Antibody Fv variants against a Bacillales pullulanase

The starting design was an antibody Fv that sat across strands and an adjoining loop of a Bacillales pullulanase.

Starting Fv: VH: QVQLQESGPGLVKPSQTLSLTCSFSGFSLNTLAIGVGWIRQPSGKGLEWLAYILSGDNKIYNPSLKSRLTISKDTSKNQVSLKITSVTAADTAVYFCARLYNYYFDYWGQGTLVTVSS VL: DIQMTQSTSSLSASVGDRVTITCRASQRGGVTLAWYQQKPGKAVKLLIYYVDDLQSGVPSRFSGSGSGTDYTLTISSLQQEDFATYFCQQKHRLRLTFGQGTKLEIK

Target, possibly a single domain: MLEISGYTAEQVPDPFGIIAGNRYEFMINLNVPEEDELYSENGVTVRVIVKEDGGQVSVVTYDLIETTTQKLLDFDLEDDEEEELEAFCKEHLPER

Here is the predicted structure of the unmutated complex.
Amino acid sequence: MLEISGYTAEQVPDPFGIIAGNRYEFMINLNVPEEDELYSENGVTVRVIVKEDGGQVSVVTYDLIETTTQKLLDFDLEDDEEEELEAFCKEHLPER
Amino acid sequence: QVQLQESGPGLVKPSQTLSLTCSFSGFSLNTLAIGVGWIRQPSGKGLEWLAYILSGDNKIYNPSLKSRLTISKDTSKNQVSLKITSVTAADTAVYFCARLYNYYFDYWGQGTLVTVSS
Amino acid sequence: DIQMTQSTSSLSASVGDRVTITCRASQRGGVTLAWYQQKPGKAVKLLIYYVDDLQSGVPSRFSGSGSGTDYTLTISSLQQEDFATYFCQQKHRLRLTFGQGTKLEIK
Repeated sequence: MLEISGYTAEQVPDPFGIIAGNRYEFMINLNVPEEDELYSENGVTVRVIVKEDGGQVSVVTYDLIETTTQKLLDFDLEDDEEEELEAFCKEHLPER
Repeated sequence: QVQLQESGPGLVKPSQTLSLTCSFSGFSLNTLAIGVGWIRQPSGKGLEWLAYILSGDNKIYNPSLKSRLTISKDTSKNQVSLKITSVTAADTAVYFCARLYNYYFDYWGQGTLVTVSS
Repeated sequence: DIQMTQSTSSLSASVGDRVTITCRASQRGGVTLAWYQQKPGKAVKLLIYYVDDLQSGVPSRFSGSGSGTDYTLTISSLQQEDFATYFCQQKHRLRLTFGQGTKLEIK
């Protein structure tokens, strides 16, 4: 279960204009308990690339990063957390 | 146009350091979405990812080779470099650089052959 | 660490055949899976990303599918230009791993 404390979302242009559908970049702030192995005193953000095409939304990829340093963290989310992330992004797509 | 071109020494003697340079155009290394990676292919063999570099100081190495690899960038020249120390005949391969876009290699250079031989 | 296994190293087929190439991850990973095509002496070409999305310029006879640990690349009606070696690639955490490759040969 992800605890989300805030987010931003922006539509990301395809620099070649050739990809079907729309892409969005979400930056999602997480509250991670100190006892969790993902914890960082510098904060944890999930960067998510989402594809939207004809109302269908899917996660293309994600990164776990330290918020203040922008360093990549060497972890994966669990399957149910990935599903939760996808649902969150679908619910919060920027207006067109 | 996205383009990448590898340059390397062609021939390197065992125990020396192999230095490769990737010169690219048509993009910048200014977001976590975009990077440059190195992949090699020994003759008749498959592809082996070596390293990639993203924005900031994000450098990721294949763990099996990490102690021998150094990747770096020169953003003013649109170049990414790879060094491999203490080379042996097992390092003989075609070396590719490629643009990493959200963890897919969408544009590849033509490759450069490096032979390790005395 | 994740290993990507393409159980078939070589596959013979005729023009017009439906061809399926498989790729299996040794464990479920956080997934971004791609398929690449390589012809002798040529640079590698991205065909499919995110399991089933076609890269621009790739013919619609190519398709991808799969989830979890098992993934497939399908060519619905093989053409002469499709004889090549095909590699899968996955991201697990920050690491990238290629399958060994499957060489598709003319029968």

Binder residues are marked HC (heavy chain) or LC (light chain) and numbered sequentially along each chain; unmarked residues are the target's. On the strands, HC N102 hydrogen-bonded to R47 and HC Y103 to D63, while LC D53 paired with K51. Along the loop, HC N58 bonded to the backbone of Q70 and L72, and CDR-L3 lay against the acidic D74 and D76. All structures and binding changes here were computed, not measured.

1. Changing R to K at LC position 93 raised predicted binding. The lysine kept the main-chain hydrogen bond to D76 and still lay against D74 and D76, but gave up the arginine's bond to the D74 backbone. These contacts did not explain the gain. This became the working design.

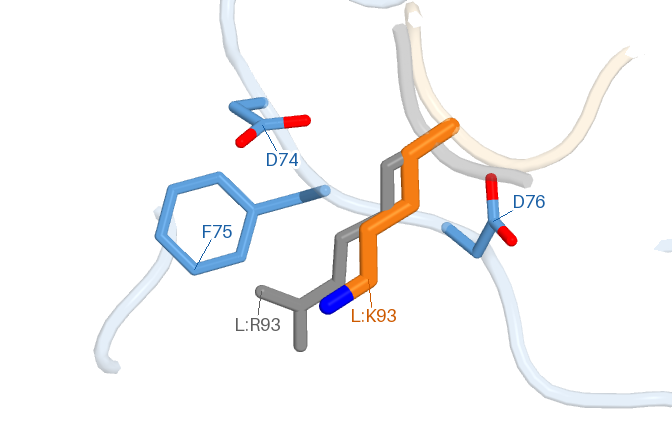
R to K at LC position 93, with the old side chain gray, the new one orange, and target residues D74, F75 and D76 blue. The close-ups each come from a single predicted structure, whose polar contacts are dashed; the description keeps to bonds found in a majority of the models.

2. With T to S at LC position 32 and H to K at LC position 92, the modelled interaction was favoured. LC K92 replaced a hydrogen bond to D76 with a salt bridge, a plausible fit for this acidic loop. LC S32 bonded to T61 and the V60 backbone, as the threonine had in the starting model. Neither mutation was isolated, and both were carried forward.

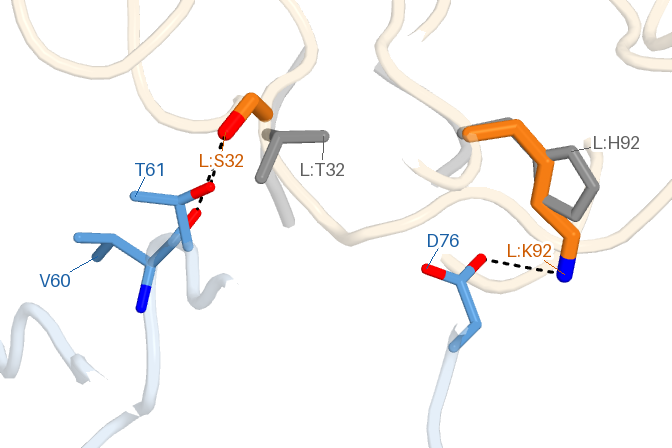
T to S at LC position 32 and H to K at LC position 92, with V60, T61 and D76.

3. Scoring G to Q at HC position 56, V to R at LC position 31 and K to R at LC position 93 suggested far poorer binding. LC V31 had rested on V59, V60 and T61, whereas the arginine contacted E82. The Fv shifted, and HC N58 lost its bonds to the loop backbone. The working design stood.

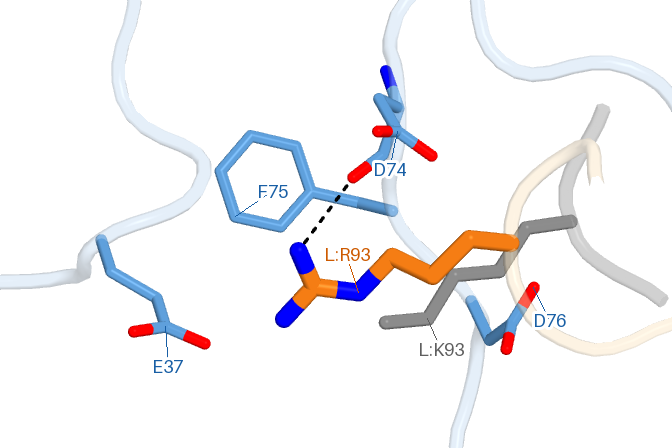
K to R at LC position 93, with E37, D74, F75 and D76.

4. For G to Q at HC position 56 with K to R at LC position 93, predicted binding fell sharply. LC R93 formed a salt bridge with D74, but HC Q56 found no lasting partner, HC N58 again lost its backbone bonds, and HC L32 left I65. A large loss therefore did not require LC R31. Neither mutation was kept.

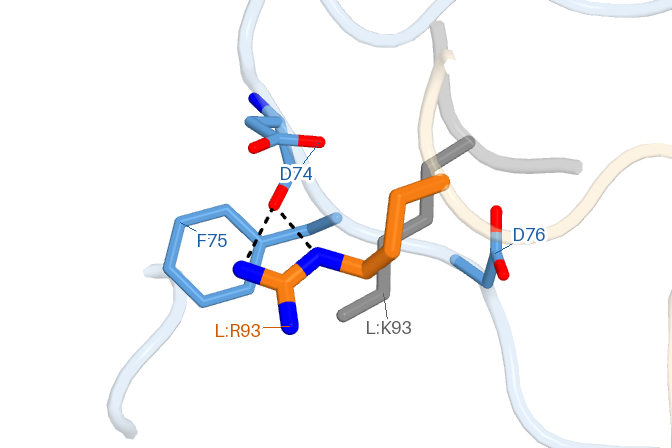
K to R at LC position 93, beside D74, F75 and D76.

5. Under N to V at HC position 58 and S to R at LC position 32, the computed interaction was strongly disfavoured. Valine has no polar side chain to bond with the Q70 and L72 backbone, and it only grazed L72. LC R32 left V60 and T61 for Y62, D76 and E82 as the Fv moved. Its new salt bridges apparently could not offset the losses, and the design was dropped.

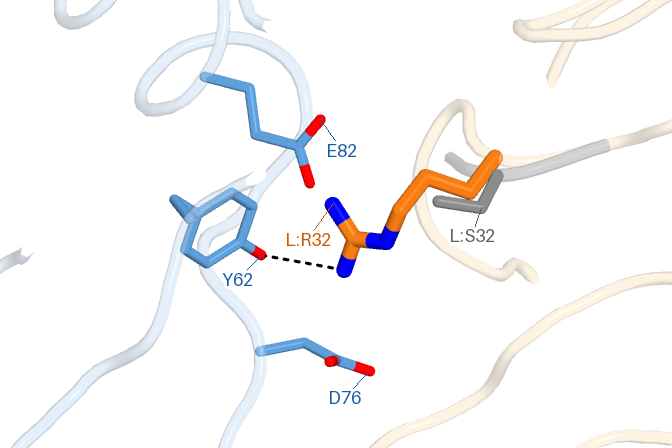
S to R at LC position 32, with Y62, D76 and E82, and the old binder laid onto the new pose.

6. Modelling K to R at LC position 93 alone suggested much poorer binding. The arginine gained a salt bridge and a backbone hydrogen bond at D74, but lost the lysine's packing against D74 and F75. The result agreed with design 1, although packing cannot be the whole reason, since the starting arginine had packed there too. LC K93 stayed.

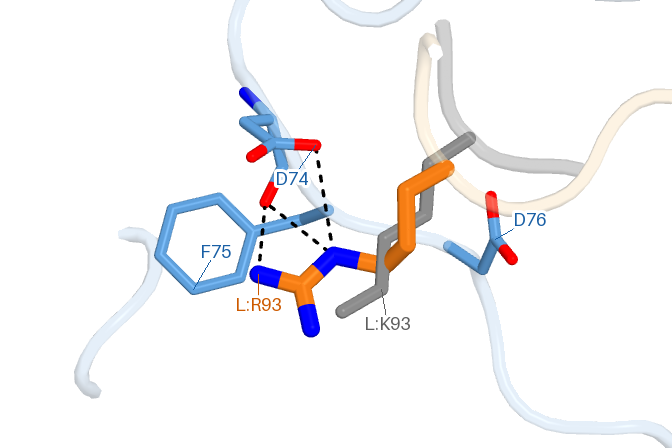
K to R at LC position 93, near D74, F75 and D76.

7. With G to Q at HC position 56 alone, predicted binding dropped steeply. Neither residue held a steady contact, yet HC L32 came away from R47 and I65, and HC N58 lost its bond to Q70. Glycine may allow a CDR-H2 shape or close approach that positions these residues. It was retained.

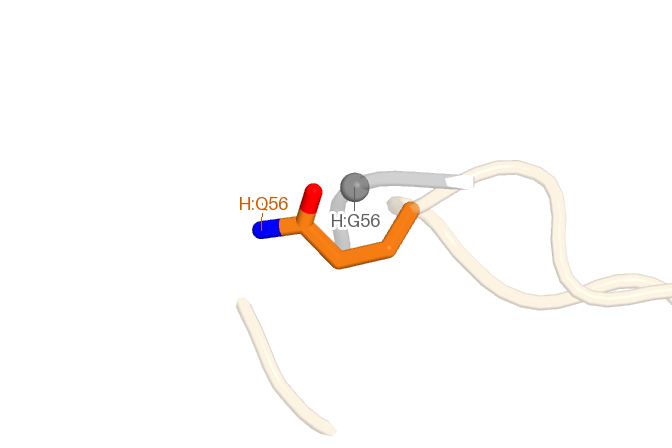
G to Q at HC position 56, with no target residue near enough to draw.

8. Given A to Y at HC position 33 and S to W at LC position 32, interaction was predicted to be heavily disfavoured. The tyrosine lay on R47 and I49, and the tryptophan on T61 and Y62, but the bond to V60 disappeared and HC L32 lost its packing. The Fv shifted, perhaps to accommodate the rings. The working design was unchanged.

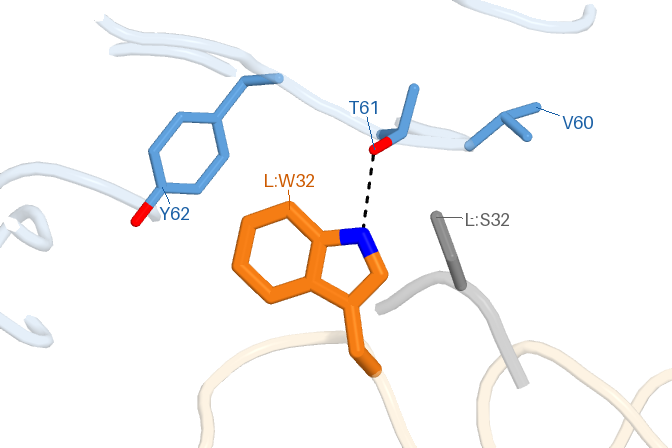
S to W at LC position 32, with V60, T61 and Y62.

9. Scoring N to D at HC position 58 and S to N at LC position 56 pointed to far weaker binding. HC D58 still touched L72 but no longer bonded to the loop backbone, probably because aspartate lacks the amide's hydrogen-bond donor. LC N56 also loosened the contact with I18, so the blame could not be assigned. Both were discarded.

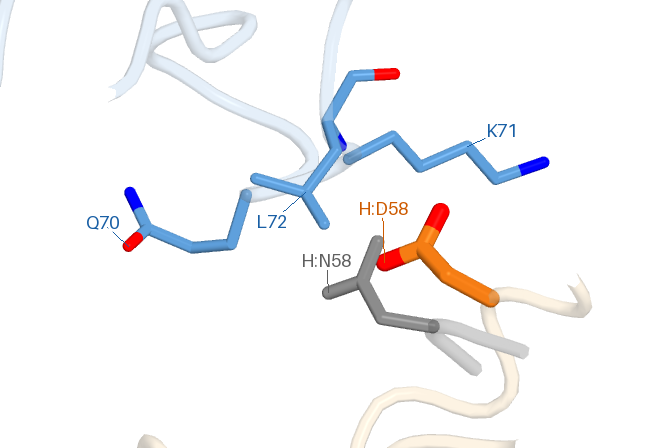
N to D at HC position 58, with Q70, K71 and L72.

10. After Y to D at HC position 101 and K to R at LC position 93, predicted binding stayed about level. HC D101 gave up the tyrosine's contact with P15, while LC R93 paired with D74. Since the arginine alone had been costly, the aspartate seemed to compensate, though it made no steady contact that would explain this. The working design was not replaced.

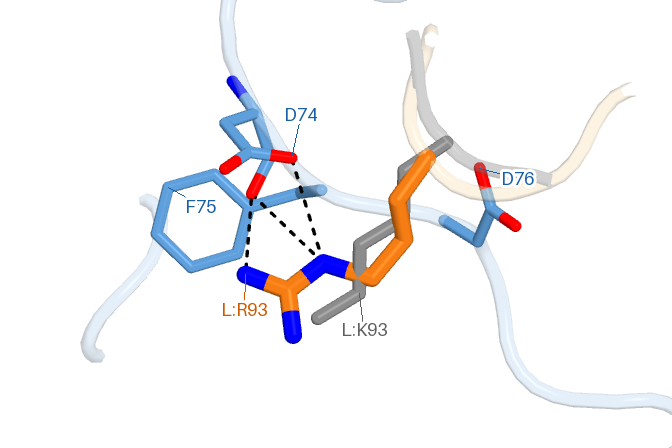
K to R at LC position 93, alongside D74, F75 and D76.

11. With V to K at LC position 31, S to T at LC position 32 and K to G at LC position 93, the modelled interaction was strongly disfavoured. LC K31 lost the valine's strand packing, LC T32 bonded only to T61, and LC G93 kept just the main-chain bond to D76. The Fv shifted, plausibly because so much side-chain contact had gone. None was carried forward.

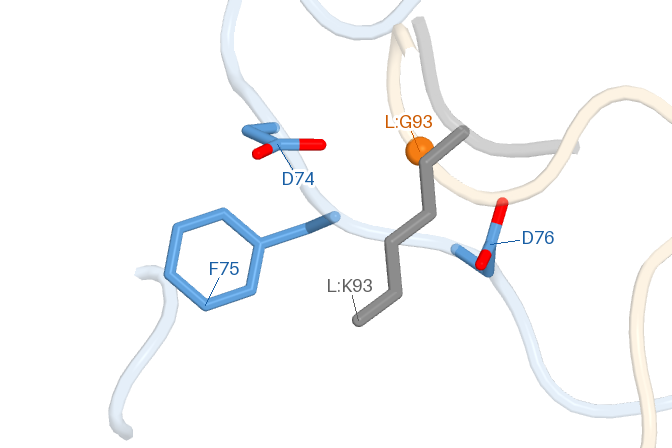
K to G at LC position 93, with D74, F75 and D76.

12. Modelling A to M at HC position 33, Y to D at LC position 49 and K to H at LC position 91 suggested much poorer binding. The methionine reached R47, D63 and L72, but HC L32 left I65. LC H91 lost the lysine's bond to the Y62 backbone, and the framework residue LC D49 only brushed R23. Any of the mutations could have contributed, and all were dropped.

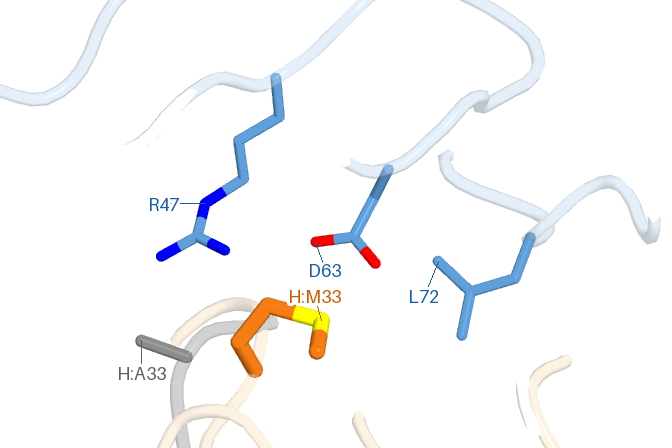
A to M at HC position 33, with R47, D63 and L72.

13. For S to G at HC position 55, V to R at LC position 31 and K to R at LC position 93, predicted binding went up. LC R31 lay against V60, LC R93 paired with D74, and HC N58 gained packing on K71. HC G55, like the serine, had no steady contact, but may have let CDR-H2 settle differently. Both arginines had appeared in poorer designs, so the credit belonged to the combination, which became the working design.

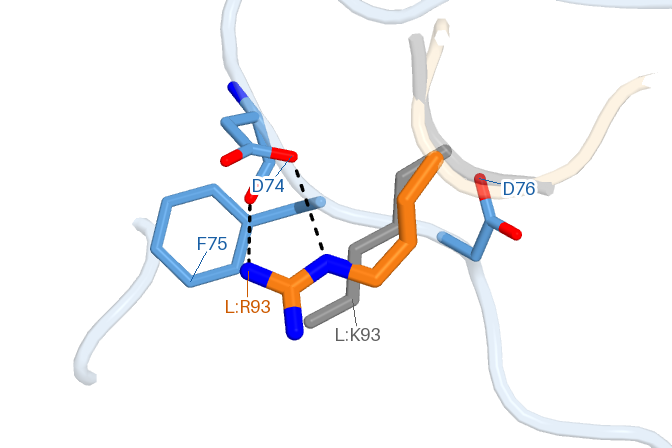
K to R at LC position 93, shown with D74, F75 and D76.

14. Under G to W at HC position 56 and D to Y at LC position 53, the computed interaction was disfavoured. The tryptophan reached Q70, and the tyrosine lay on K51 and bonded to S58, but the aspartate's salt bridges to R23 and K51 were gone. Losing the charge pairing, the glycine or both probably outweighed the new contacts. Neither mutation was kept.

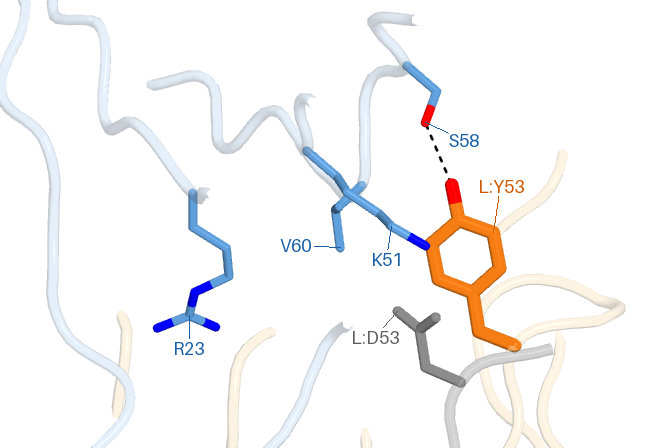
D to Y at LC position 53, with R23, K51, S58 and V60.

15. Scoring A to V at HC position 33 and R to S at LC position 95 suggested poorer binding. The serine lost the salt bridge to D74. The valine only skimmed E25 and R47, while neighbouring HC L32 lost its hold on R47. Either mutation could have been responsible, and the working design stood.

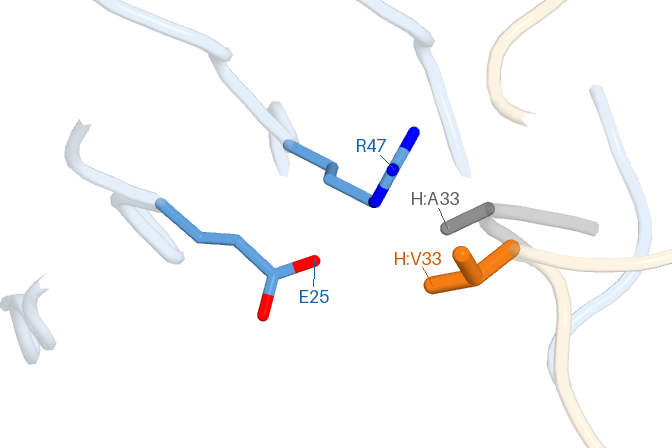
A to V at HC position 33, with E25 and R47.

Design 13 was the best overall, with a confidently modelled interface and far better predicted binding than the start. It differed from the start by HC G55, LC R31, LC S32 and LC K92.

Final Fv: VH: QVQLQESGPGLVKPSQTLSLTCSFSGFSLNTLAIGVGWIRQPSGKGLEWLAYILGGDNKIYNPSLKSRLTISKDTSKNQVSLKITSVTAADTAVYFCARLYNYYFDYWGQGTLVTVSS VL: DIQMTQSTSSLSASVGDRVTITCRASQRGGRSLAWYQQKPGKAVKLLIYYVDDLQSGVPSRFSGSGSGTDYTLTISSLQQEDFATYFCQQKKRLRLTFGQGTKLEIK

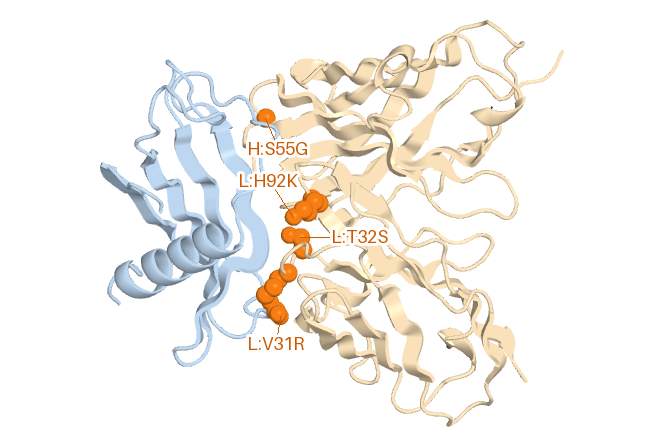
The final complex, with the target pale blue, the binder pale orange, and side chains that differ from the start as orange spheres.

Against this target, the predictions favoured matching charge patch by patch. Basic LC K92, LC R93 and LC R95 met D74 and D76, while acidic LC D52 met K51 and LC D53 met both K51 and R23. At LC position 93, lysine beat arginine in direct comparisons, and arginine did well only alongside other mutations. The target's backbone suited hydrogen-bond donors at HC N58 and LC K91. HC L32, HC N102, HC Y103 and LC Y50 covered the strands with packing and hydrogen bonds, and nonpolar HC I60 and LC L94 covered L72.

The predictions also favoured small residues: glycine at HC position 56 most clearly and, on evidence from combined mutations only, alanine at HC position 33 and serine at LC position 32. They argued against adding bulk at these sites, replacing the amide at HC position 58, or removing the charges at LC positions 53 and 95, even when a design gained new contacts in exchange.